Mutating a nanobody against a Clostridium Xre-like protein

The target is an antitoxin Xre-like helix-turn-helix domain-containing protein from an unclassified Clostridium, or possibly one domain of it: MKNDPVKQGRVFGEYEKLCGVRQGSAGKISLERQNVAPTQEQMAKGLGVDVRTLQRLKQLQTLSPDLQELISDGTVKYTTALSVWSKLSQEEQSKLIEDLGRDKIKSLTQKATEEYIQLYTNI

The starting binder is a 115-residue nanobody (VHH): EVQLVESGGGLVQTGDSLRLSCAASGSSYPITVSAWFRQAPGKQRELVARVLSDGTINYADFAKVRFTISRDTAKQTVYLQMSSLRPEDTAVYYCAVVIGGTLYWGQGTQVTVSS

Computed backbone of the complex, before any changes:
């Protein structure tokens, strides 16, 4: 769990749904007490991470399931996924993974990955 | 060892047609992804057309009507048929192919279109 940001992000997403937490939408604060879902700051504290880490983990949930699996198993670093692979749509991400396979992808530098990305990026 | 041989470029006049070829040798693996890029003087290299592994074909807007990408799998060769050429099509054209998961680039072939 603690070395798998994709699983942490999935857990955070499920926890967020159950609690009704939304960024910037937890309801207005008034002089009177109101019942509001926990903020992302409160959720992050409860889970033992900072808010920036929580946001990054949620961003990973927007990537294709195939890419998330590769991040989970250590084939792709999450920083490379967020900076390079995110330029592709989820469908394009899945297609590139299908074409290359896990072992090839694991061998790529970020620079080499960028060359493959341009074959799949929209015109 | 994989080798790509590009051919078919040259000097032509506005309105002419050219067929670029990119022949791969040195591997028993099939080409799974193929593409043509071009780079005009002082510009960044840009995608012209591509064929993905599932057969999906995409063209840049400038190429949609006038250019056709195709492949002869028996010859391991990728083609770019260019019609109604214009001076702005003047560029070095590069093929790119994925064979056995590895991306290979051709050396480039010059296409020059005079008015």
């Amino acid at each position: 769990m603690k070395n798998d940001p994709v699983k942490q992000g999935r857990v955070f997403g499920e926890y967020e749904k159950l609690c009704g937490v939304r960024q910037g939408s937890a309801g207005k604060i008034s002089l009177e007490r109101q019942n509001v879902a926990p903020t992302q700051e409160q959720m992050a504290k409860g889970l033992g991470v900072d808010v920036r880490t929580l946001q990054r983990l949620k961003q990973l949930q927007t990537l294709s399931p195939d890419l998330q699996e590769l991040i989970s198993d250590g084939t792709v670093k999450y920083t490379t996924a967020l900076s390079v692979w995110s330029k592709l749509s989820q469908e394009e991400q899945s297609k590139l993974i299908e074409d290359l396979g896990r072992d090839k992808i694991k061998s790529l530098t970020q620079k080499a990955t960028e060359e493959y990305i341009q074959l799949y990026t929209n015109i | 060892e994989v080798q790509l041989v590009e051919s078919g470029g040259g000097l032509v006049q506005t309105g002419d047609s050219l067929r670029l070829s990119c022949a791969a040798s040195g591997s028993s693996y099939p080409i799974t992804v193929s593409a043509w890029f071009r780079q005009a003087p002082g510009k960044q290299r840009e995608l012209v057309a591509r064929v993905l592994s599932d057969g999906t074909i995409n063209y840049a807007d400038f190429a949609k009507v006038r250019f056709t990408i195709s492949r002869d799998t028996a010859k391991q060769t990728v083609y770019l048929q260019m019609s109604s050429l214009r001076p702005e099509d003047t560029a070095v054209y590069y093929c790119a192919v994925v064979i056995g998961g590895t991306l290979y680039w051709g050396q480039g072939t010059q296409v020059t279109v005079s008015s």

The site lies in the target's C-terminal helices and the short tail after them. It offers charged side chains such as K95, D99, K104 and E115, alongside greasy or aromatic ones such as Y116, L119, Y120 and I123. The nanobody meets it with CDR2, CDR3 and part of its framework.

All structures and binding effects described here are computed predictions, and none has been measured. Each step mutates the template, meaning the best design so far. Residues are numbered sequentially along each chain, without an antibody numbering scheme.

1. The binder's D54, in CDR2, forms a salt bridge with the target's K95. After the D54->F mutation, does predicted binding go down? Result: Yes, it goes far down, and the template keeps D54. The variant cannot be placed reliably on the target. Phenylalanine is bulky and uncharged, so the loss of the ion pair is a likely cause.

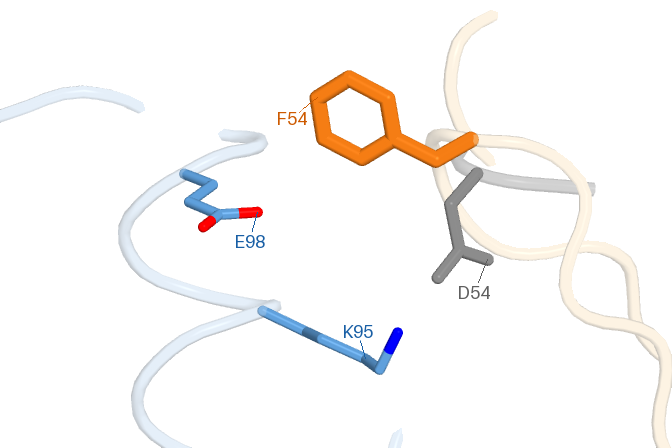
D54->F near the target's K95 and E98, with the old side chain gray, the new one orange and target residues blue. Here and below, any dashes link polar atoms that lie close in one sampled model; the text follows the consensus of the predictions, so the two can differ.

2. Threonine is a small, polar alternative to the aspartate that pairs with the target's K95. Does D54->T improve predicted recognition of the target? Result: No, it worsens greatly, and D54 stays. Again no trustworthy complex emerges. Threonine adds little bulk, which suggests that the missing charge matters more than size.

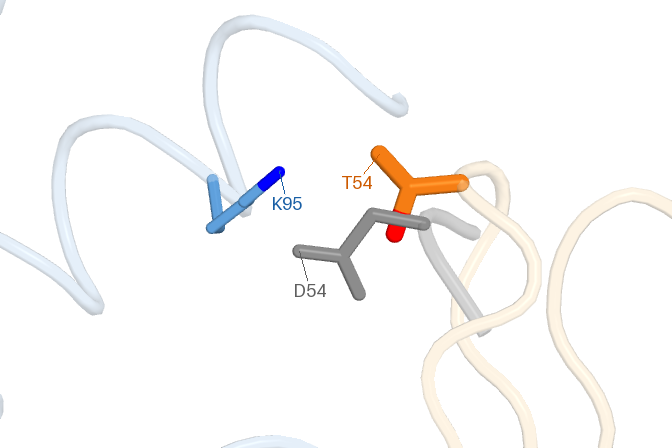
D54->T beside the target's K95.

3. The binder's Y29, in CDR1, has no lasting contact with the target, while G101, in CDR3, hydrogen-bonds through its backbone to the target's Y116. Does Y29->G/G101->A raise, lower or preserve predicted binding? Result: It raises it, and both mutations enter the template. A101 keeps the backbone bond and now nestles against the target's L100 and K104, while G29 stays out of contact. The framework's R45 also gains a hydrogen bond to the target's Q118. The added methyl group may fill a small gap, but this step cannot divide the credit between the mutations.

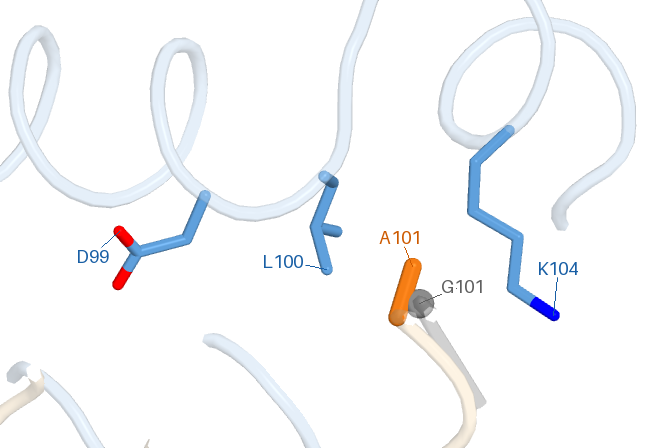
G101->A with the target's D99, L100 and K104.

4. In the template, CDR2's R50 hydrogen-bonds to the target's backbone at L119, Y120 and T121, rests against Y120 and forms a salt bridge with E92. Is the R50->W variant predicted to be at least as good as the template? Result: No, it falls far short, and R50 stays. Its binding position is uncertain. Tryptophan offers a broad surface, but probably cannot replace arginine's charge and spread of hydrogen-bond donors where the target's helix ends.

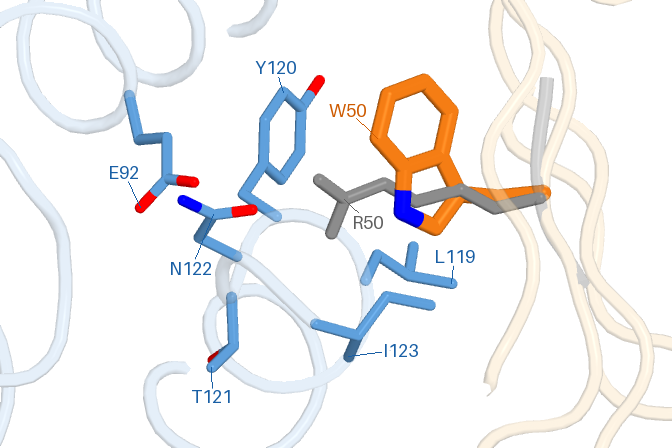
R50->W laid onto the template's pose, with the target's E92 and L119 through I123.

5. The binder's Y59, in CDR2, only grazes the target's I123. Which better describes the Y59->F variant, a stronger predicted binder than the template or a weaker one? Result: Neither; it is about equivalent, and Y59 is kept. F59 makes the same glancing contact, so the tyrosine hydroxyl appears to contribute little.

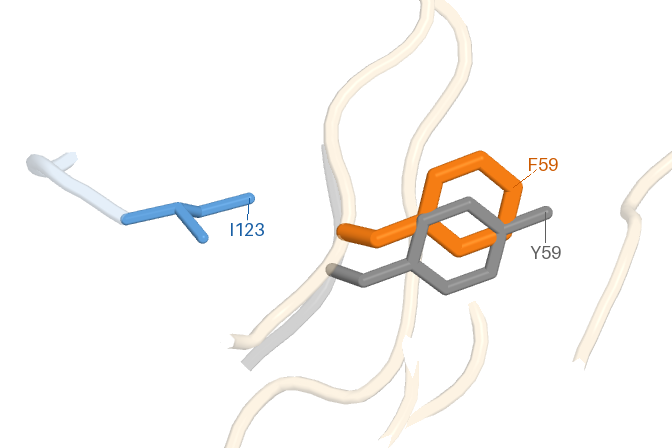
Y59->F near the target's I123.

6. Leucine has roughly the branched shape of D54, the binder's salt-bridge partner for the target's K95, but is nonpolar. Is D54->L bad news for predicted binding? Result: Yes, it suffers badly, and the template is unchanged. The modelling settles on no dependable arrangement. Aromatic, polar and aliphatic replacements have now fared alike, which points to their shared lack of negative charge.

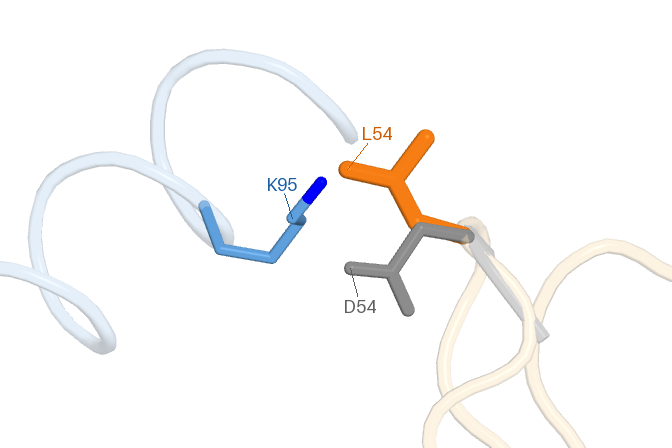
D54->L laid onto the template's pose, beside the target's K95.

7. The binder's G100, in CDR3, makes no consistent contact with the target. After G100->D, does predicted binding go down? Result: No, it goes up instead, and D100 joins the template. The aspartate has no consistent partner on the target either, so contacts do not explain the gain. Replacing a flexible glycine might steady the loop, but that is conjecture.

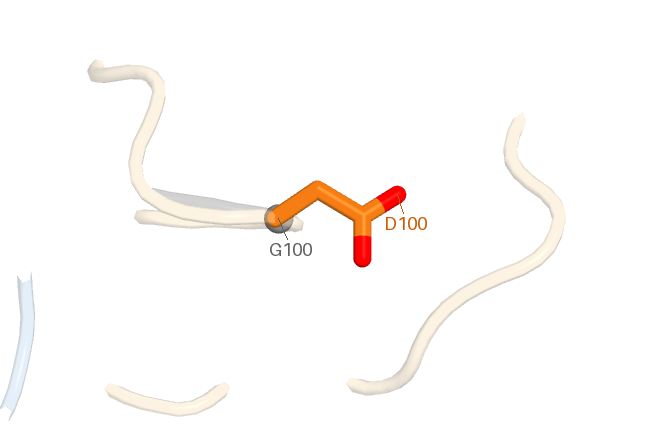
G100->D, with no target residue close enough to be drawn.

8. The binder's V33, in CDR1, lies against the target's L119. Does V33->L improve predicted recognition? Result: No, it worsens, and V33 stays. Leucine touches Y120 as well as L119, yet the extra contact brings no benefit. The position may suit a compact nonpolar residue, with a longer one crowding its neighbours.

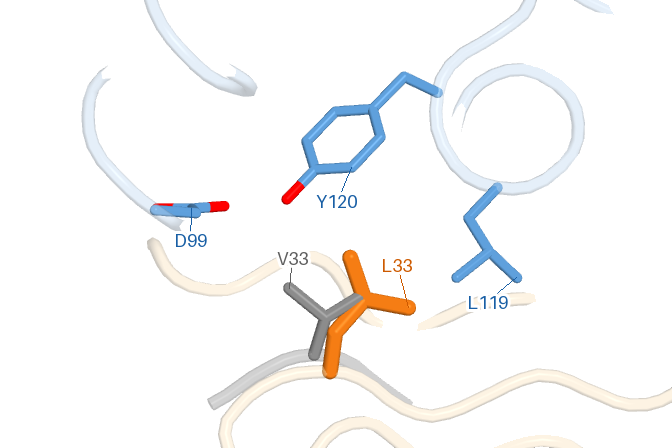
V33->L with the target's D99, L119 and Y120.

9. The binder's V33 contacts the target's L119, and its T102, in CDR3, hydrogen-bonds to the target's K104. Does V33->L/T102->E raise, lower or preserve predicted binding? Result: It lowers it sharply, and neither mutation is kept. L33 again meets L119 and Y120, and E102 forms a salt bridge with K104. Elsewhere, the binder's S53 gains a hydrogen bond to K95 and its N58 settles against I123, but the bridge between D54 and K95 disappears.

The drop exceeds that of V33->L alone, so the glutamate seems to add a cost, at least in this combination. The new ion pair may come with a shift that breaks a more valuable one.

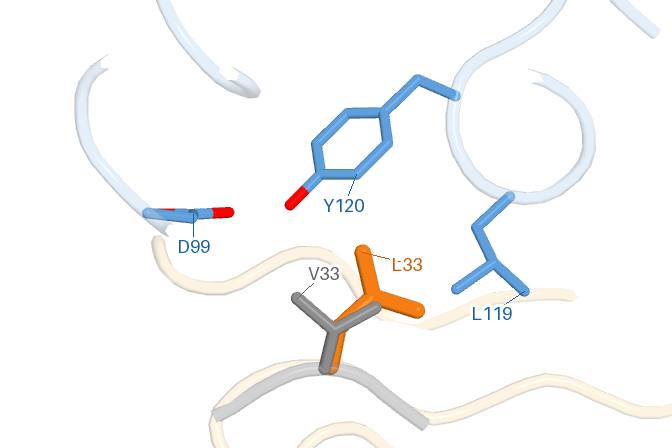
The V33->L part of V33->L/T102->E, with the target's D99, L119 and Y120.

10. The binder's L103, in CDR3, fits against the target's E115, Y116 and L119, and its backbone hydrogen-bonds to Y116. Is the L103->N variant predicted to be at least as good as the template? Result: No, it falls well below that bar, and L103 stays. No convincing complex is found. Asparagine is near leucine in size, but its polar amide is probably a poor partner for this largely greasy patch.

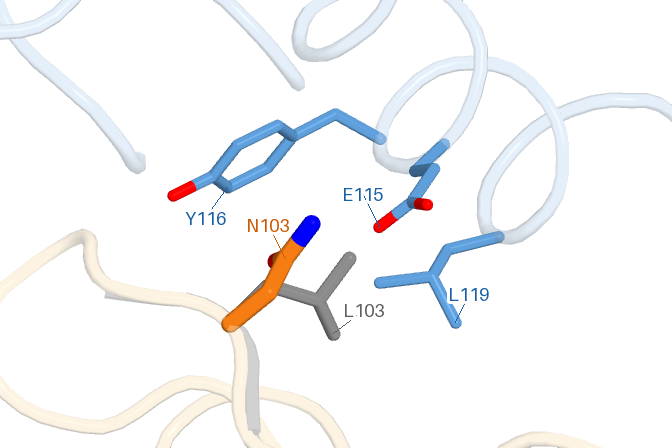
L103->N laid onto the template's pose, with the target's E115, Y116 and L119.

11. The binder's A101 touches the target's L100 and K104 and bonds through its backbone to Y116. Is the A101->W variant a stronger predicted binder than the template or a weaker one? Result: A much weaker one, so A101 remains. The variant has no well-defined placement on the target. A space that takes a methyl group probably cannot hold an indole ring without pushing the loop away.

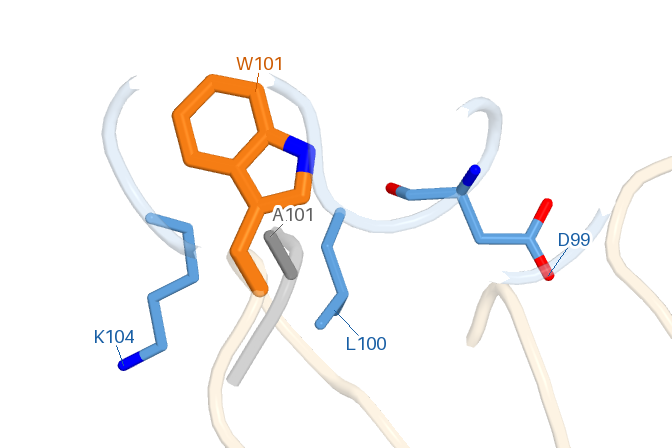
A101->W with the target's D99, L100 and K104.

12. Glutamate is one carbon longer than D54, the binder residue that pairs with the target's K95. Is D54->E bad news for predicted binding? Result: No, it is neutral news, and the template keeps D54. E54 preserves the salt bridge and also lies along K95. Set against steps 1, 2 and 6, this suggests that the position needs a negative charge and allows some latitude in length.

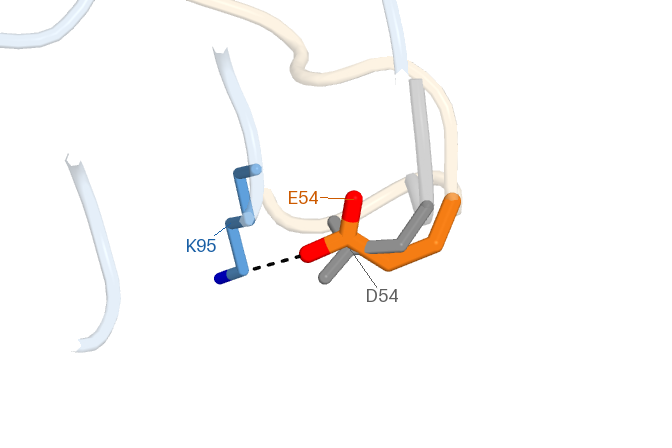
D54->E beside the target's K95.

13. The binder's V33 and L103 both contact the target's L119, and L103 also engages E115 and Y116. After V33->T/L103->V, does predicted binding go down? Result: Yes, steeply, and both mutations are discarded. The complex cannot be modelled with confidence. One mutation adds polarity and the other shortens a side chain, so both could weaken the packing around L119, but this step does not separate them.

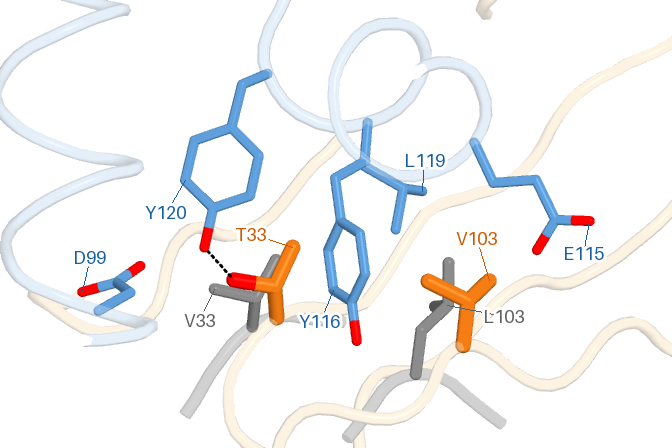
V33->T/L103->V with the target's D99, E115, Y116, L119 and Y120.

14. Isoleucine is an isomer of the binder's L103, which sits against the target's E115, Y116 and L119 and makes a backbone bond to Y116. Does L103->I improve predicted recognition? Result: No, it worsens greatly, and L103 stays. I103 touches the same residues, but the backbone hydrogen bond is gone. Isoleucine, like valine, branches right next to the backbone, which may hold the loop out of position. Shape seems to matter here as well as greasiness.

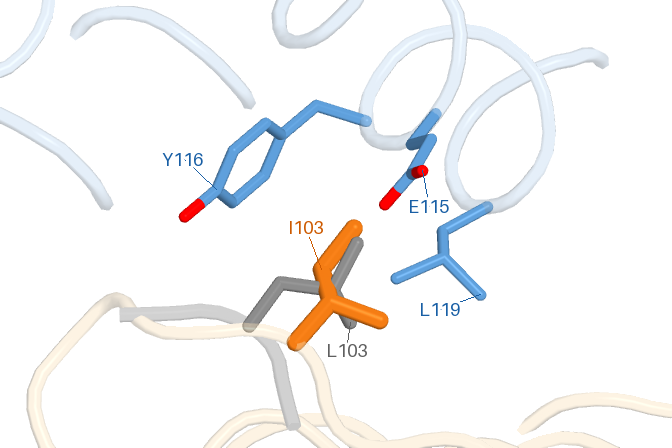
L103->I with the target's E115, Y116 and L119.

15. The binder's T102 hydrogen-bonds to the target's K104. Does T102->N raise, lower or preserve predicted binding? Result: It roughly preserves it, and T102 is retained. Asparagine also bonds to K104, so either neutral polar side chain appears able to accept a hydrogen bond from the lysine.

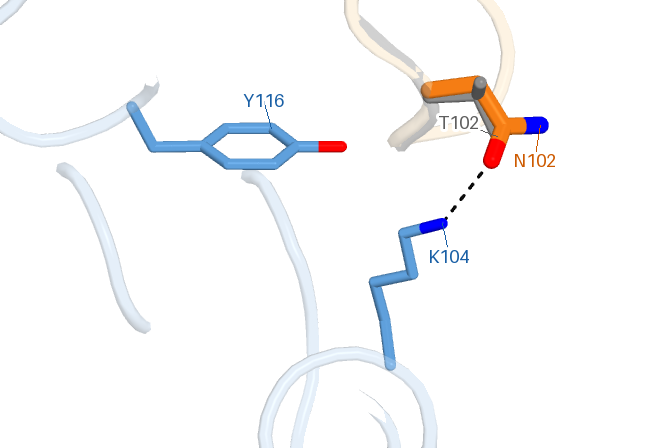
T102->N with the target's K104 and Y116.

16. Threonine resembles the binder's V33, which contacts the target's L119, with a hydroxyl in place of one methyl group. Is the V33->T variant predicted to be at least as good as the template? Result: No, it falls short, and V33 stays. T33 hydrogen-bonds to the target's D99 and Y120 and touches L119 and Y120. Those bonds may not repay the cost of taking a hydroxyl out of water. The loss is milder than in step 13, implying that L103->V adds to the damage there.

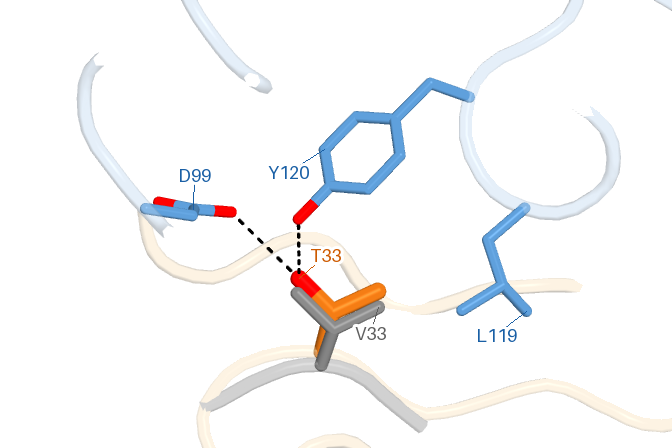
V33->T with the target's D99, L119 and Y120.

17. Isoleucine branches like the binder's T102 but lacks the hydroxyl of this hydrogen-bonding partner for the target's K104. Is the T102->I variant a stronger predicted binder than the template or a weaker one? Result: A weaker one, so T102 remains. I102 only brushes K104 and Y116, and the hydrogen bond is lost. Together with steps 9 and 15, this suggests a preference for a polar but uncharged residue.

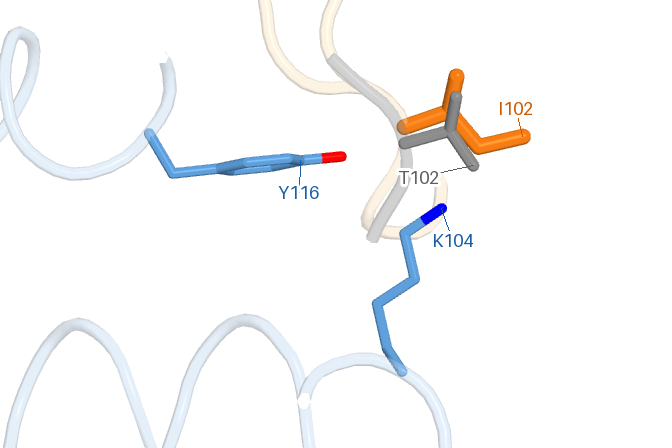
T102->I with the target's K104 and Y116.

18. The binder's A101 rests against the target's L100 and K104 and keeps a backbone bond to Y116. Is A101->G, a return to the starting residue, bad news for predicted binding? Result: Yes, it suffers heavily, and A101 stays. Glycine retains the backbone bond but loses the contacts with L100 and K104. This isolates alanine's value in the present template and suggests that it contributes to the gain in step 3. Its methyl group probably fills the gap and may also stiffen the loop.

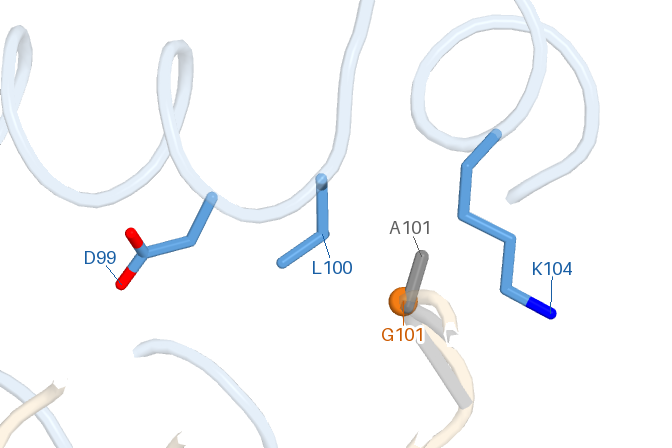
A101->G with the target's D99, L100 and K104.

19. The binder's S53, in CDR2, hydrogen-bonds to the target's D99. After S53->G, does predicted binding go down? Result: No, it goes up, and G53 is carried forward. Glycine bonds to D99 through its backbone. The binder's V33 now also contacts D99, and its T56 gains a hydrogen bond to the target's K95. Removing the side chain may let CDR2 sit closer to the helix.

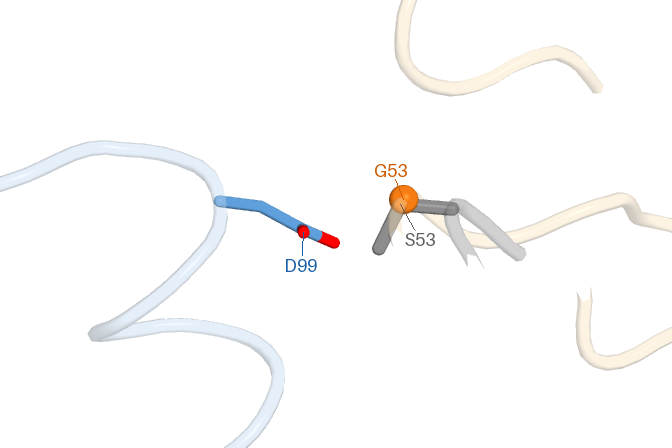
S53->G beside the target's D99.

The best design overall carries Y29->G/S53->G/G100->D/G101->A. It is predicted to bind far better than the starting nanobody, and its interface is modelled with confidence.

Its sequence is: EVQLVESGGGLVQTGDSLRLSCAASGSSGPITVSAWFRQAPGKQRELVARVLGDGTINYADFAKVRFTISRDTAKQTVYLQMSSLRPEDTAVYYCAVVIDATLYWGQGTQVTVSS

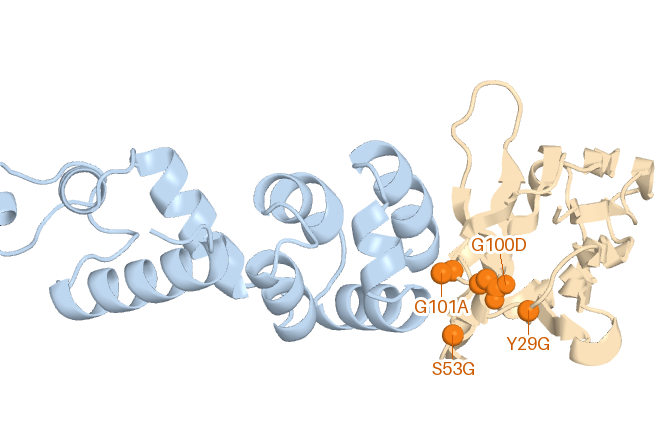
The final complex, with the target pale blue, the binder pale orange and the side chains that differ from the start as orange spheres.

What does this target want from a binder? In CDR2, the predictions favor an acidic residue at position 54, either D or E, to pair with the target's K95. They favor keeping R50 to hold the backbone from L119 to T121, and placing glycine at 53 against D99.

In CDR3, they favor alanine at 101 beside the target's L100 and K104, a neutral polar T or N at 102 for K104, and leucine at 103 against E115, Y116 and L119. The backbones of 101 and 103 both bond to Y116. Aspartate is preferred to glycine at 100 despite having no lasting contact, while the effect of G29 alone is unknown.

In CDR1, compact, nonpolar V33 does better than leucine or threonine. The binder's F37, R45, L47, L52 and W105 complete the modelled interface with the target's E115, Q118, L119, Y120 and I123, although no step tests them.

The predictions argue against uncharged residues at 54, tryptophan at 50 or 101, glycine at 101, isoleucine at 102, and even close relatives of leucine at 103. They also warn against judging a mutation by its new contacts alone: the variants with L33, T33 and E102 all add interactions and are still predicted to bind less well.